Biochemist: The target is cysteine-rich secretory protein 2 from Pancrustacea, possibly just one domain of it: MDKSLYFLLIASLFMSSRTWRYDRKPRLFGDKVSMKAILPRHRRVQERIVELHNRMRSLVQPPPSNMLVMRWEKSAARAAQKWADSCRLLEHSSVDQRWHDQLGACGQNIFISTHRVPWLFALRTWYMEKENFLFGGDNATAAEHGHYLQMVWASSHKVGCGLAHCKHSPKKEYYSYVCNYCPIGNDPRYLSRPYRRGRPCSACPGHCRLKASACHQEDECQSNSCTGPDCVSRTCPDPDLKCSTGRLCTNACPTVDLWSNCKELHKTWASWLCHSRGLAGRQRREACKATCSCKGLIY

The starting minibinder has 79 residues: MSKRREEKIEKLDELLSSLAKNPNSSVIDMRLEFKDYEELLRLIRYVISKLRKIIKKGRTVKIKIYVEDNVLLIWIKVS

Co-folded model of the target and the binder:
């Protein structure tokens, strides 16, 4: 064995132990994790997946001014489950197989494990791609950060997940965890800015939902402003994390733009884009439906 | 003992071969129990050797290796 390889392995093991917090590695895996605890067809699993996404979206740094609340989406979940059941190792489904009738293309994150793990571990594995991610920098790529970027993409507000136990043979047995996100994130032009930086909810005045995170100590979960029915509970998602107000925007656009330049076209040609008569006018309006109809909403 | 080690390597080979054949960006997590330091190093060396073949095909590989108790945790991303 090469001494250089041996030294690198020892150094990697030592350095890696410092990056694995107890909440980053599963306390339970394999036989200690039941299928009932992880199958997304169960409502408790769906609620946990959504809760974990919203916790992570509320805790990004720098803070987000326009982060939408993520909600469960049954059609995205059916598509994700169908893809997981196909057991095509490490393949992403086609755009058609993850198309949402109202929200267009959906993004997809895939996690493979040889053992059952809690959804928290799969989600944190994707989320931890934020290591070495510099908000607003020039090194963000879909290949390096794409799972994290999709999870925290401000305008993606629907999620649906599936899980399959794939057993091709005794030598090829694994668990496939699949999540679809609608609308799709990770626009190549904005990879370094998956959300707008700023005071939480400052981009959605009047549409801010306080979602407290579970804490061991309630006084560590500060609500800076909470006046109304949206201030219903305080929870801390993780005992090692500072509590957050969980301030997320609720004013999602119910549709999507299909063209990448809808906003630019609208700046110059708003009437031509959104108010033209005839077949061509309808086609433009449908291709830029969010730009034409979602003023004051996040898209 | 040698049969158990061969079974772990065969399972690992099936997953890594599928990873090598897939052209898409992919993330996998592998969890391997080991009994001693010698088995740990053998498993790590095997994984690295298989990933080098993927790198030779011009693909980018990231690997994170962690050890907790008697479990080897290997996270792999191929781009």
């Amino acid at each position: 064995m090469d001494k250089s390889l041996y030294f690198l392995l020892i150094a990697s093991l030592f350095m890696s132990s410092r990056t694995w917090r107890y909440d980053r590695k599963p306390r339970l895996f394999g036989d200690k994790v039941s299928m009932k605890a992880i199958l997304p067809r169960h409502r408790r699993v769906q609620e946990r997946i959504v809760e974990l996404h919203n916790r992570m979206r509320s805790l990004v740094q720098p803070p987000p001014s326009n982060m939408l609340v993520m909600r469960w989406e049954k059609s995205a979940a059916r598509a994700a489950q169908k893809w997981a059941d196909s057991c095509r190792l490490l393949e992403h489904s086609s755009v058609d197989q993850r198309w949402h009738d109202q929200l267009g293309a959906c993004g997809q994150n895939i996690f493979i494990s040889t053992h059952r793990v809690p959804w928290l571990f799969a989600l944190r594995t994707w989320y931890m791609e934020k290591e070495n991610f510099l908000f607003g920098g020039d090194n963000a790529t879909a290949a390096e950060h794409g799972h994290y970027l999709q999870m925290v993409w401000a305008s993606s507000h629907k999620v649906g997940c599936g899980l399959a136990h794939c057993k091709h043979s005794p030598k090829k047995e694994y668990y496939s965890y699949v999540c679809n996100y609608c609308p799709i994130g990770n626009d190549p032009r904005y990879l370094s800015r998956p959300y707008r930086r700023g005071r939480p909810c400052s981009a959605c005045p009047g549409h801010c939902r306080l979602k407290a995170s579970a804490c061991h100590q309630e006084d560590e979960c500060q609500s800076n402003s909470c006046t109304g029915p949206d201030c219903v509970s305080r929870t801390c998602p993780d005992p090692d994390l500072k509590c957050s107000t969980g301030r997320l925007c609720t004013n999602a656009c119910p549709t999507v733009d299909l063209w990448s330049n809808c906003k630019e076209l609208h700046k110059t040609w708003a009437s031509w884009l959104c108010h033209s008569r005839g077949l061509a006018g309808r086609q433009r309006r449908e291709a830029c439906k969010a730009t034409c109809s979602c003023k004051g909403l996040i898209y | 003992m040698s049969k158990r080690r061969e079974e772990k390597i065969e399972k690992l080979d099936e997953l890594l071969s599928s990873l090598a054949k897939n052209p898409n960006s992919s993330v996998i997590d592998m969890r391997l129990e080991f009994k001693d330091y010698e088995e740990l190093l053998r498993l790590i060396r095997y994984v690295i050797s298989k990933l080098r073949k993927i790198i030779k095909k011009g693909r980018t590989v990231k690997i994170k290796i962690y050890v907790e108790d008697n479990v080897l945790l290997i996270w792999i991303k191929v781009s």

Where do they meet?

Structural biologist: All structures and binding outcomes here are computed predictions, not measurements. The binder's first strand pairs with the target backbone at Ile112 and Thr114. Its first helix lies against target Leu89, Leu90 and Lys171, and its second against target Tyr6 and Leu9.

Biochemist: What does Met30→Tyr/Lys77→His do to the binder?

Structural biologist: Met30, in strand 1, touches target Thr114. Lys77, in strand 3, forms a salt bridge with target Glu129 and a hydrogen bond to the Glu144 backbone. Predicted binding is reduced, and no reliable pose emerges. Either the bulky tyrosine or the loss of lysine's charge could be responsible.

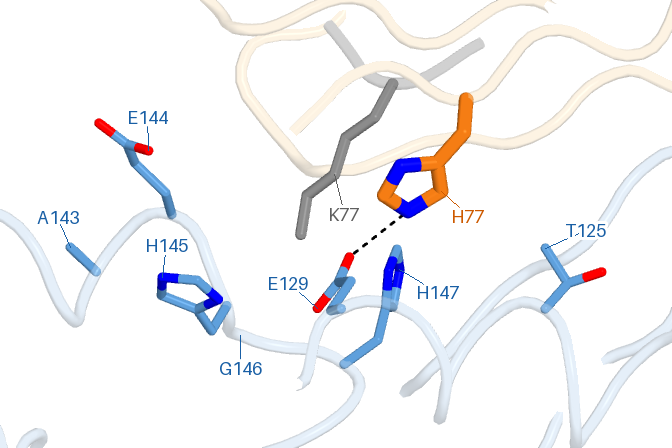
Lys77→His is shown near target Glu129 and Glu144, with the old side chain gray, the new one orange and target residues blue. The close-ups each come from a single predicted structure, whose polar contacts are dashed; a bond that most other predictions lack is treated as absent in the text.

Biochemist: And Glu14→Ser/Leu19→Glu?

Structural biologist: These helix 1 residues contact target Lys172 and Leu90, respectively. The design ranks lower, with uncertain placement. A carboxylate beside leucine may be costly, but neither replacement is isolated.

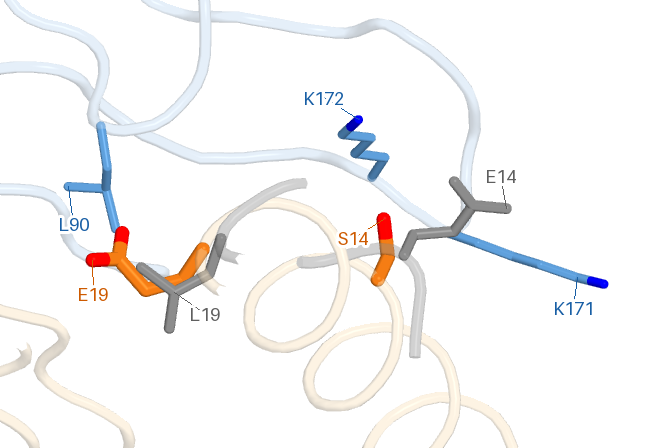
Glu14→Ser/Leu19→Glu is shown with target Leu90, Lys171 and Lys172.

Biochemist: What about Thr60→Lys?

Structural biologist: This loop threonine has no lasting target contact. The replacement is predicted to be neutral and is not kept. The lysine pairs with target Glu144, but the pose shifts and binder Lys64 approaches target Arg24, so repulsion may offset the gain.

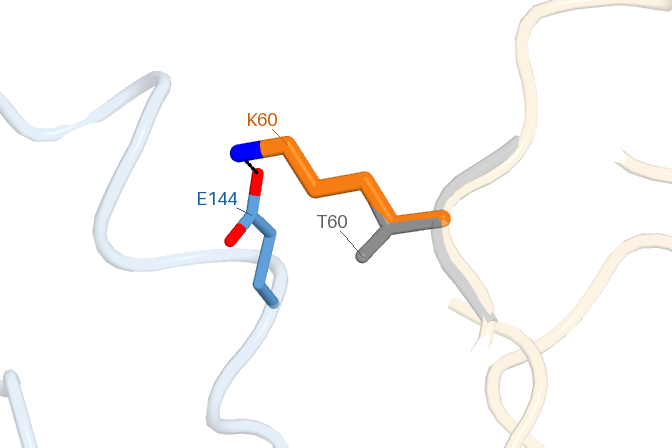
Thr60→Lys appears beside target Glu144, with the old binder overlaid on the new pose.

Biochemist: How does Leu15→Glu fare?

Structural biologist: Leu15, in helix 1, grazes target Leu89 and Thr114. The replacement is predicted to be deleterious. There is no dependable pose, but this partly nonpolar patch plausibly disfavors a charge.

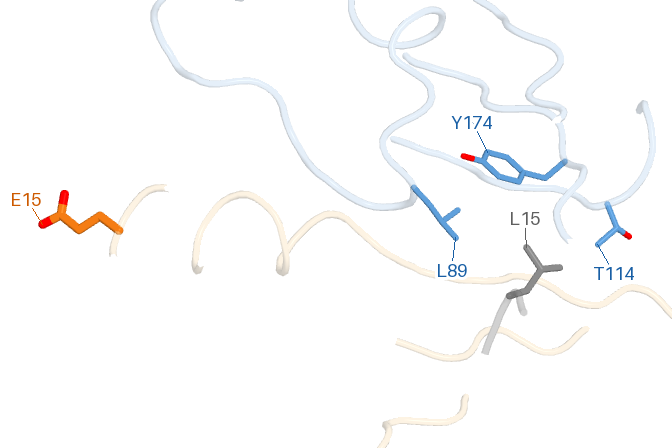
Leu15→Glu is overlaid on the earlier pose near target Leu89, Thr114 and Tyr174.

Biochemist: And Arg45→Gln?

Structural biologist: Arg45, in helix 2, only brushes target Met1. Predicted binding is unchanged, so the starting design stays. Glutamine just reaches target Tyr6, suggesting a peripheral position.

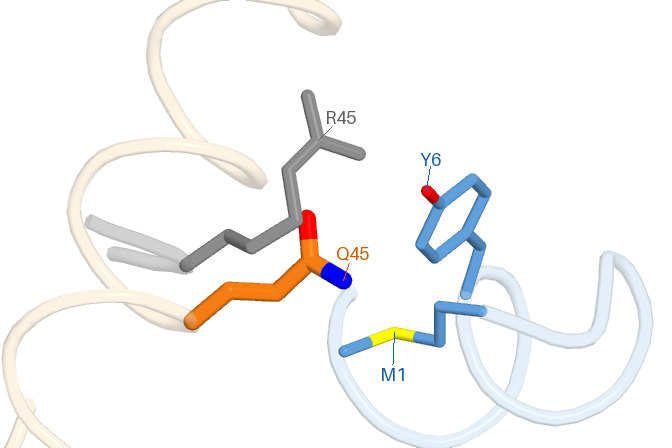
Arg45→Gln is shown with target Met1 and Tyr6.

Biochemist: What happens with Asp29→Leu/Thr60→Lys?

Structural biologist: Asp29, in strand 1, lies against target Phe111 and Phe121 and hydrogen-bonds to Ser113; binder Thr60 has no steady partner. Predicted binding is greatly improved, making this the best design so far. Leucine gives up the Ser113 hydrogen bond but keeps the backbone pairing, which extends to binder Val27. Lys60 again meets target Glu144. Since that replacement alone is neutral, leucine probably drives the gain by sparing the burial of a charge against aromatic rings.

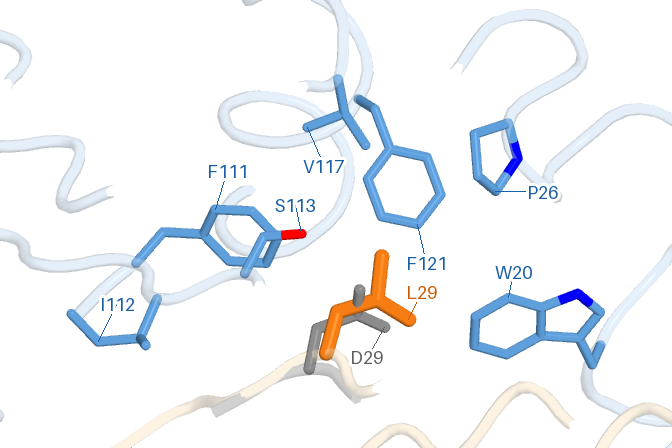
Asp29→Leu is shown among target Phe111, Ser113 and Phe121.

Biochemist: On that background, what about Glu7→Arg/Met30→Glu?

Structural biologist: Glu7, in helix 1, lacks a regular partner, while Met30 rests on target Thr114. This ranks far lower, without a trustworthy pose. I suspect the charge on the pairing strand, though Arg7 could contribute.

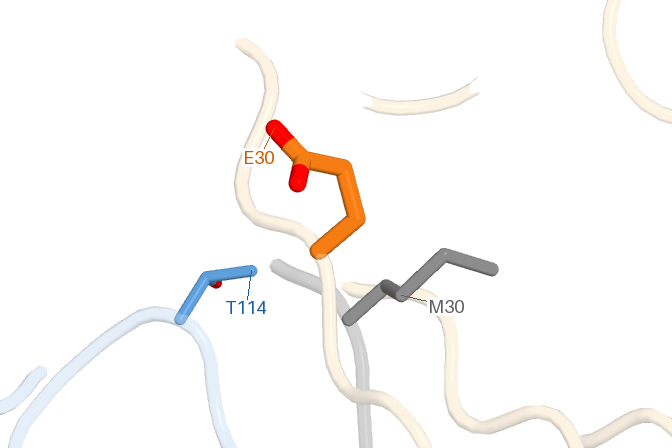
Met30→Glu is shown beside target Thr114.

Biochemist: And Leu29→Met/Trp75→Ile?

Structural biologist: Leu29 sits against the target phenylalanines, and Trp75, in strand 3, against target Trp20 and Thr125. The pair is predicted to be neutral and is dropped. Methionine keeps leucine's contacts and adds target Val117, while isoleucine meets target Phe121. This region seems to accept different hydrophobic shapes.

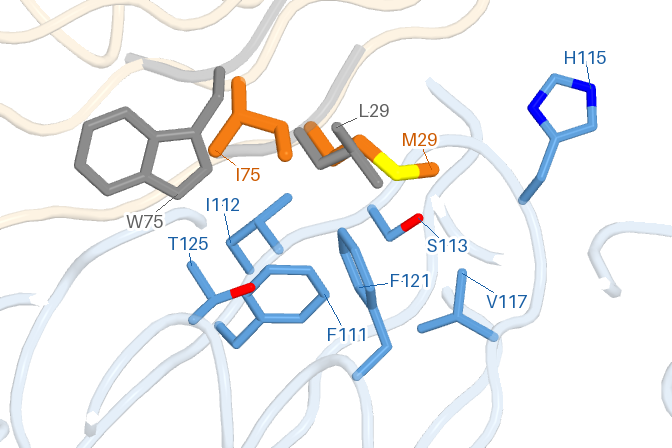
Leu29→Met/Trp75→Ile is shown with target Phe111, Val117, Phe121 and Thr125.

Biochemist: What of Glu10→Arg/Ile28→Thr/Glu68→Asp?

Structural biologist: Glu10, in helix 1, and Glu68, in strand 2, form salt bridges with target Lys171 and Lys25, respectively. Ile28, in strand 1, contacts target Leu90 and Ile112. Predicted binding is reduced. Arginine puts a like charge beside Lys171, threonine loses Leu90, and the shorter aspartate scarcely reaches Lys25. Any of these could matter.

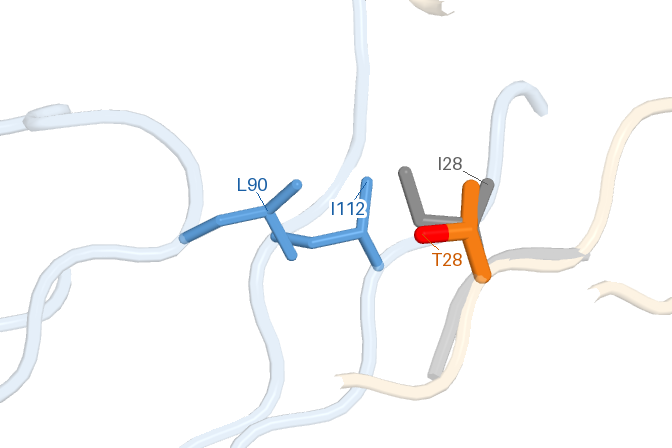
Ile28→Thr is shown with target Leu90 and Ile112.

Biochemist: And Glu10→Arg/Glu14→Asp/Asn22→Pro?

Structural biologist: Glu10 pairs with target Lys171, Glu14 skims the same area, and Asn22, in a loop, hydrogen-bonds to the backbone of target Leu90. The combination is predicted to be strongly deleterious and cannot be placed reliably. Proline cannot donate that hydrogen bond and arginine may repel the lysine, but their shares are unknown.

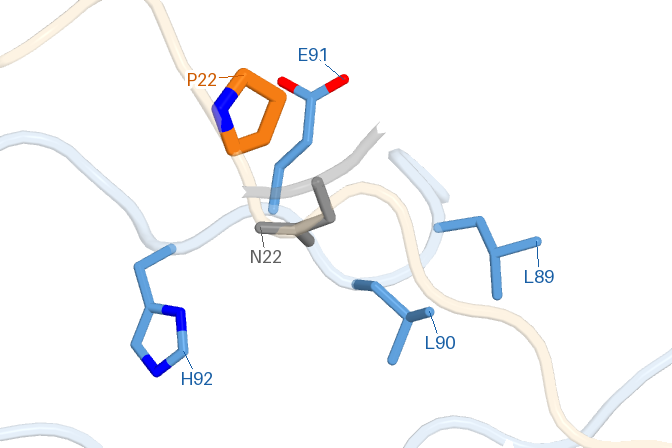
Asn22→Pro is overlaid on the earlier pose near target Leu89, Leu90 and Glu91.

Biochemist: How about Asn22→Phe/Met30→Leu?

Structural biologist: Asn22 has that bond to target Leu90, and Met30 touches target Thr114. The design ranks far lower. Phenylalanine still contacts Leu90 but loses the hydrogen bond, while leucine hardly reaches Thr114. Either loss might explain it.

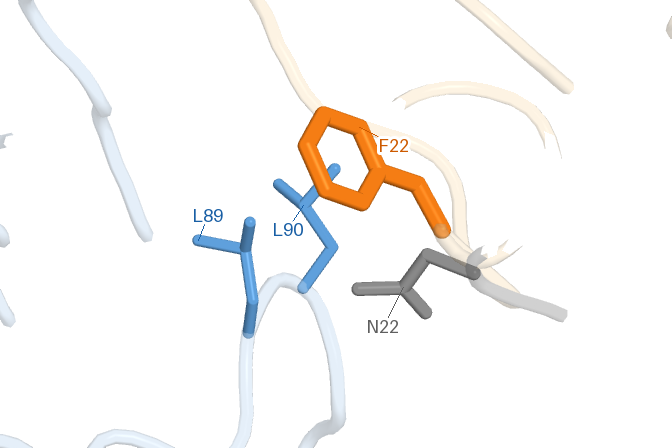
Asn22→Phe appears near target Leu89 and Leu90, with the old binder overlaid on the new pose.

Biochemist: And Met30→Ile?

Structural biologist: Again, methionine's partner is target Thr114. This is predicted to be beneficial and is carried forward. Isoleucine keeps the contact, and binder Ser25 and Ser79 gain hydrogen bonds to the backbone of target Ala143. Unlike tyrosine, glutamate or leucine, isoleucine is beta-branched, which may steady the pairing strand.

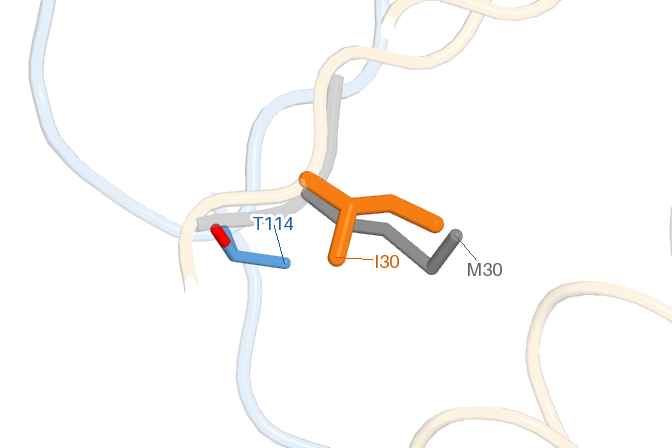
Met30→Ile is shown beside target Thr114.

Biochemist: What does Lys64→Val do?

Structural biologist: Lys64, in strand 2, lies on target Trp20 and forms a salt bridge with Asp23. Predicted binding is unchanged, and lysine stays. Valine retains only a glancing contact with Trp20, so the bridge appears dispensable.

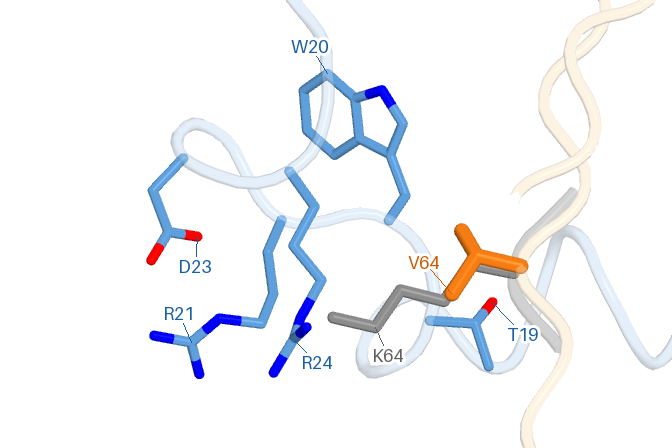
Lys64→Val is shown with target Trp20, Asp23 and Arg24.

Biochemist: And Val27→Ile/Lys56→Glu/Ile63→Leu?

Structural biologist: Val27, in strand 1, contacts target Phe111 and Thr125. Neither Lys56, in helix 2, nor Ile63, in strand 2, has a stable target contact. This ranks higher and becomes the best design so far. Ile27 additionally reaches target His147, Leu63 makes a backbone hydrogen bond to target Ser16, and Glu56 remains unengaged. Fuller packing may help, but no single replacement can be credited.

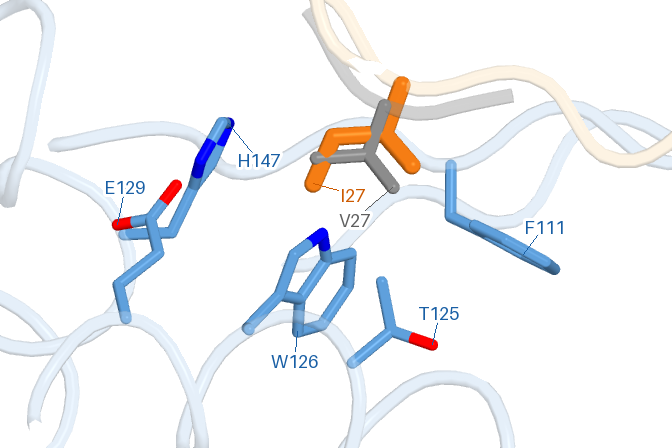
Val27→Ile is shown among target Phe111, Thr125 and His147.

Biochemist: What about Leu73→Tyr?

Structural biologist: Leu73, in strand 3, rests against target Phe29. Predicted binding is sharply reduced. Tyrosine touches the same residue, so the contacts do not explain the drop.

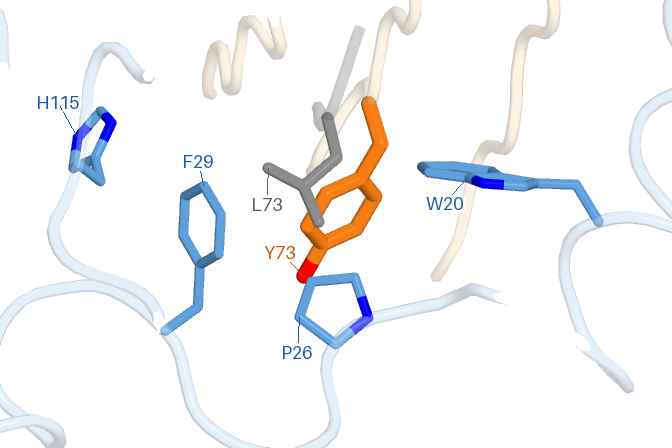
Leu73→Tyr is shown with target Pro26, Phe29 and His115.

Biochemist: And Leu15→Phe/Ser18→Ala?

Structural biologist: In helix 1, Leu15 lightly touches target Leu89 and Thr114, and Ser18 contacts target Leu89. Predicted binding is improved, and both are kept. Phenylalanine packs against target Leu89, Thr114 and Tyr174, while alanine preserves serine's contact. The ring may fill spare space and alanine may stabilize the helix, though their effects are not separated.

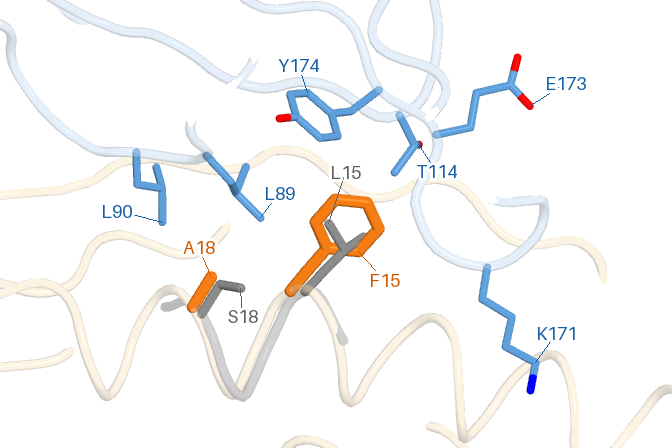
Leu15→Phe/Ser18→Ala is shown with target Leu89, Thr114 and Tyr174.

Biochemist: What does Leu73→Tyr do on this background?

Structural biologist: Here Leu73 only grazes target Pro26. The replacement is predicted to be neutral, so leucine stays. Tyrosine contacts target Phe29 and His115, while binder Arg31 loses its contact with Phe29, perhaps an even trade. Its earlier penalty apparently depends on context.

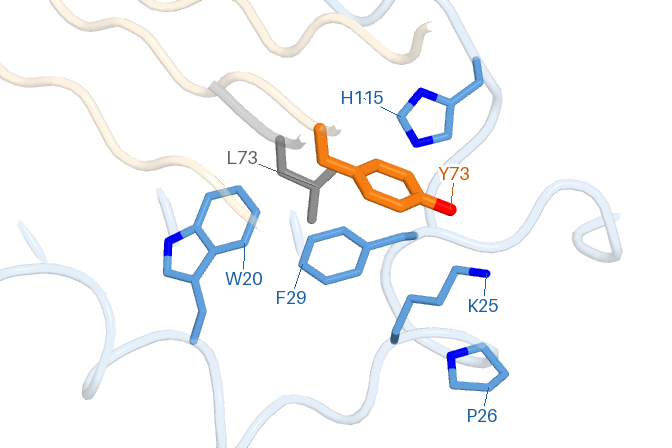
Leu73→Tyr is shown with target Lys25, Pro26, Phe29 and His115.

Biochemist: Which design is best overall?

Structural biologist: The one carrying Leu15→Phe/Ser18→Ala/Val27→Ile/Asp29→Leu/Met30→Ile/Lys56→Glu/Thr60→Lys/Ile63→Leu. It ranks far higher than the start, with a confidently predicted interface: MSKRREEKIEKLDEFLSALAKNPNSSIILIRLEFKDYEELLRLIRYVISKLRKIIEKGRKVKLKIYVEDNVLLIWIKVS

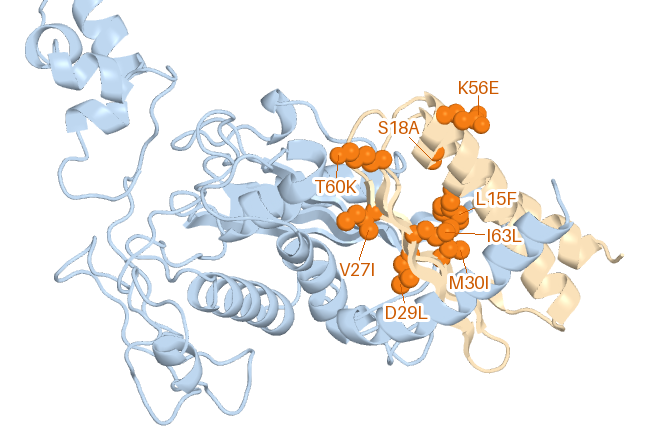
The whole complex shows the target in pale blue and the binder in pale orange, with side chains that differ from the start as orange spheres.

Biochemist: So what does this target want from a binder?

Structural biologist: The predictions favor a hydrophobic strand paired with target Ile112 and Thr114. That means leucine, or possibly methionine, at binder position 29 against target Phe111 and Phe121, with isoleucines at 27, 28 and 30. They also favor nonpolar binder residues Phe15, Ala18 and Leu19 over target Leu89 and Leu90.

Around that core, they favor keeping binder Asn22 as a hydrogen-bond donor, Glu10 and Glu68 opposite target lysines, and Lys77 opposite target Glu129, although that evidence comes from combined replacements. Binder positions 45 and 64 look tolerant. Acidic side chains are best avoided at 15 and 29, and probably at 19 and 30, while tyrosine at 73 is predicted to be neutral at best.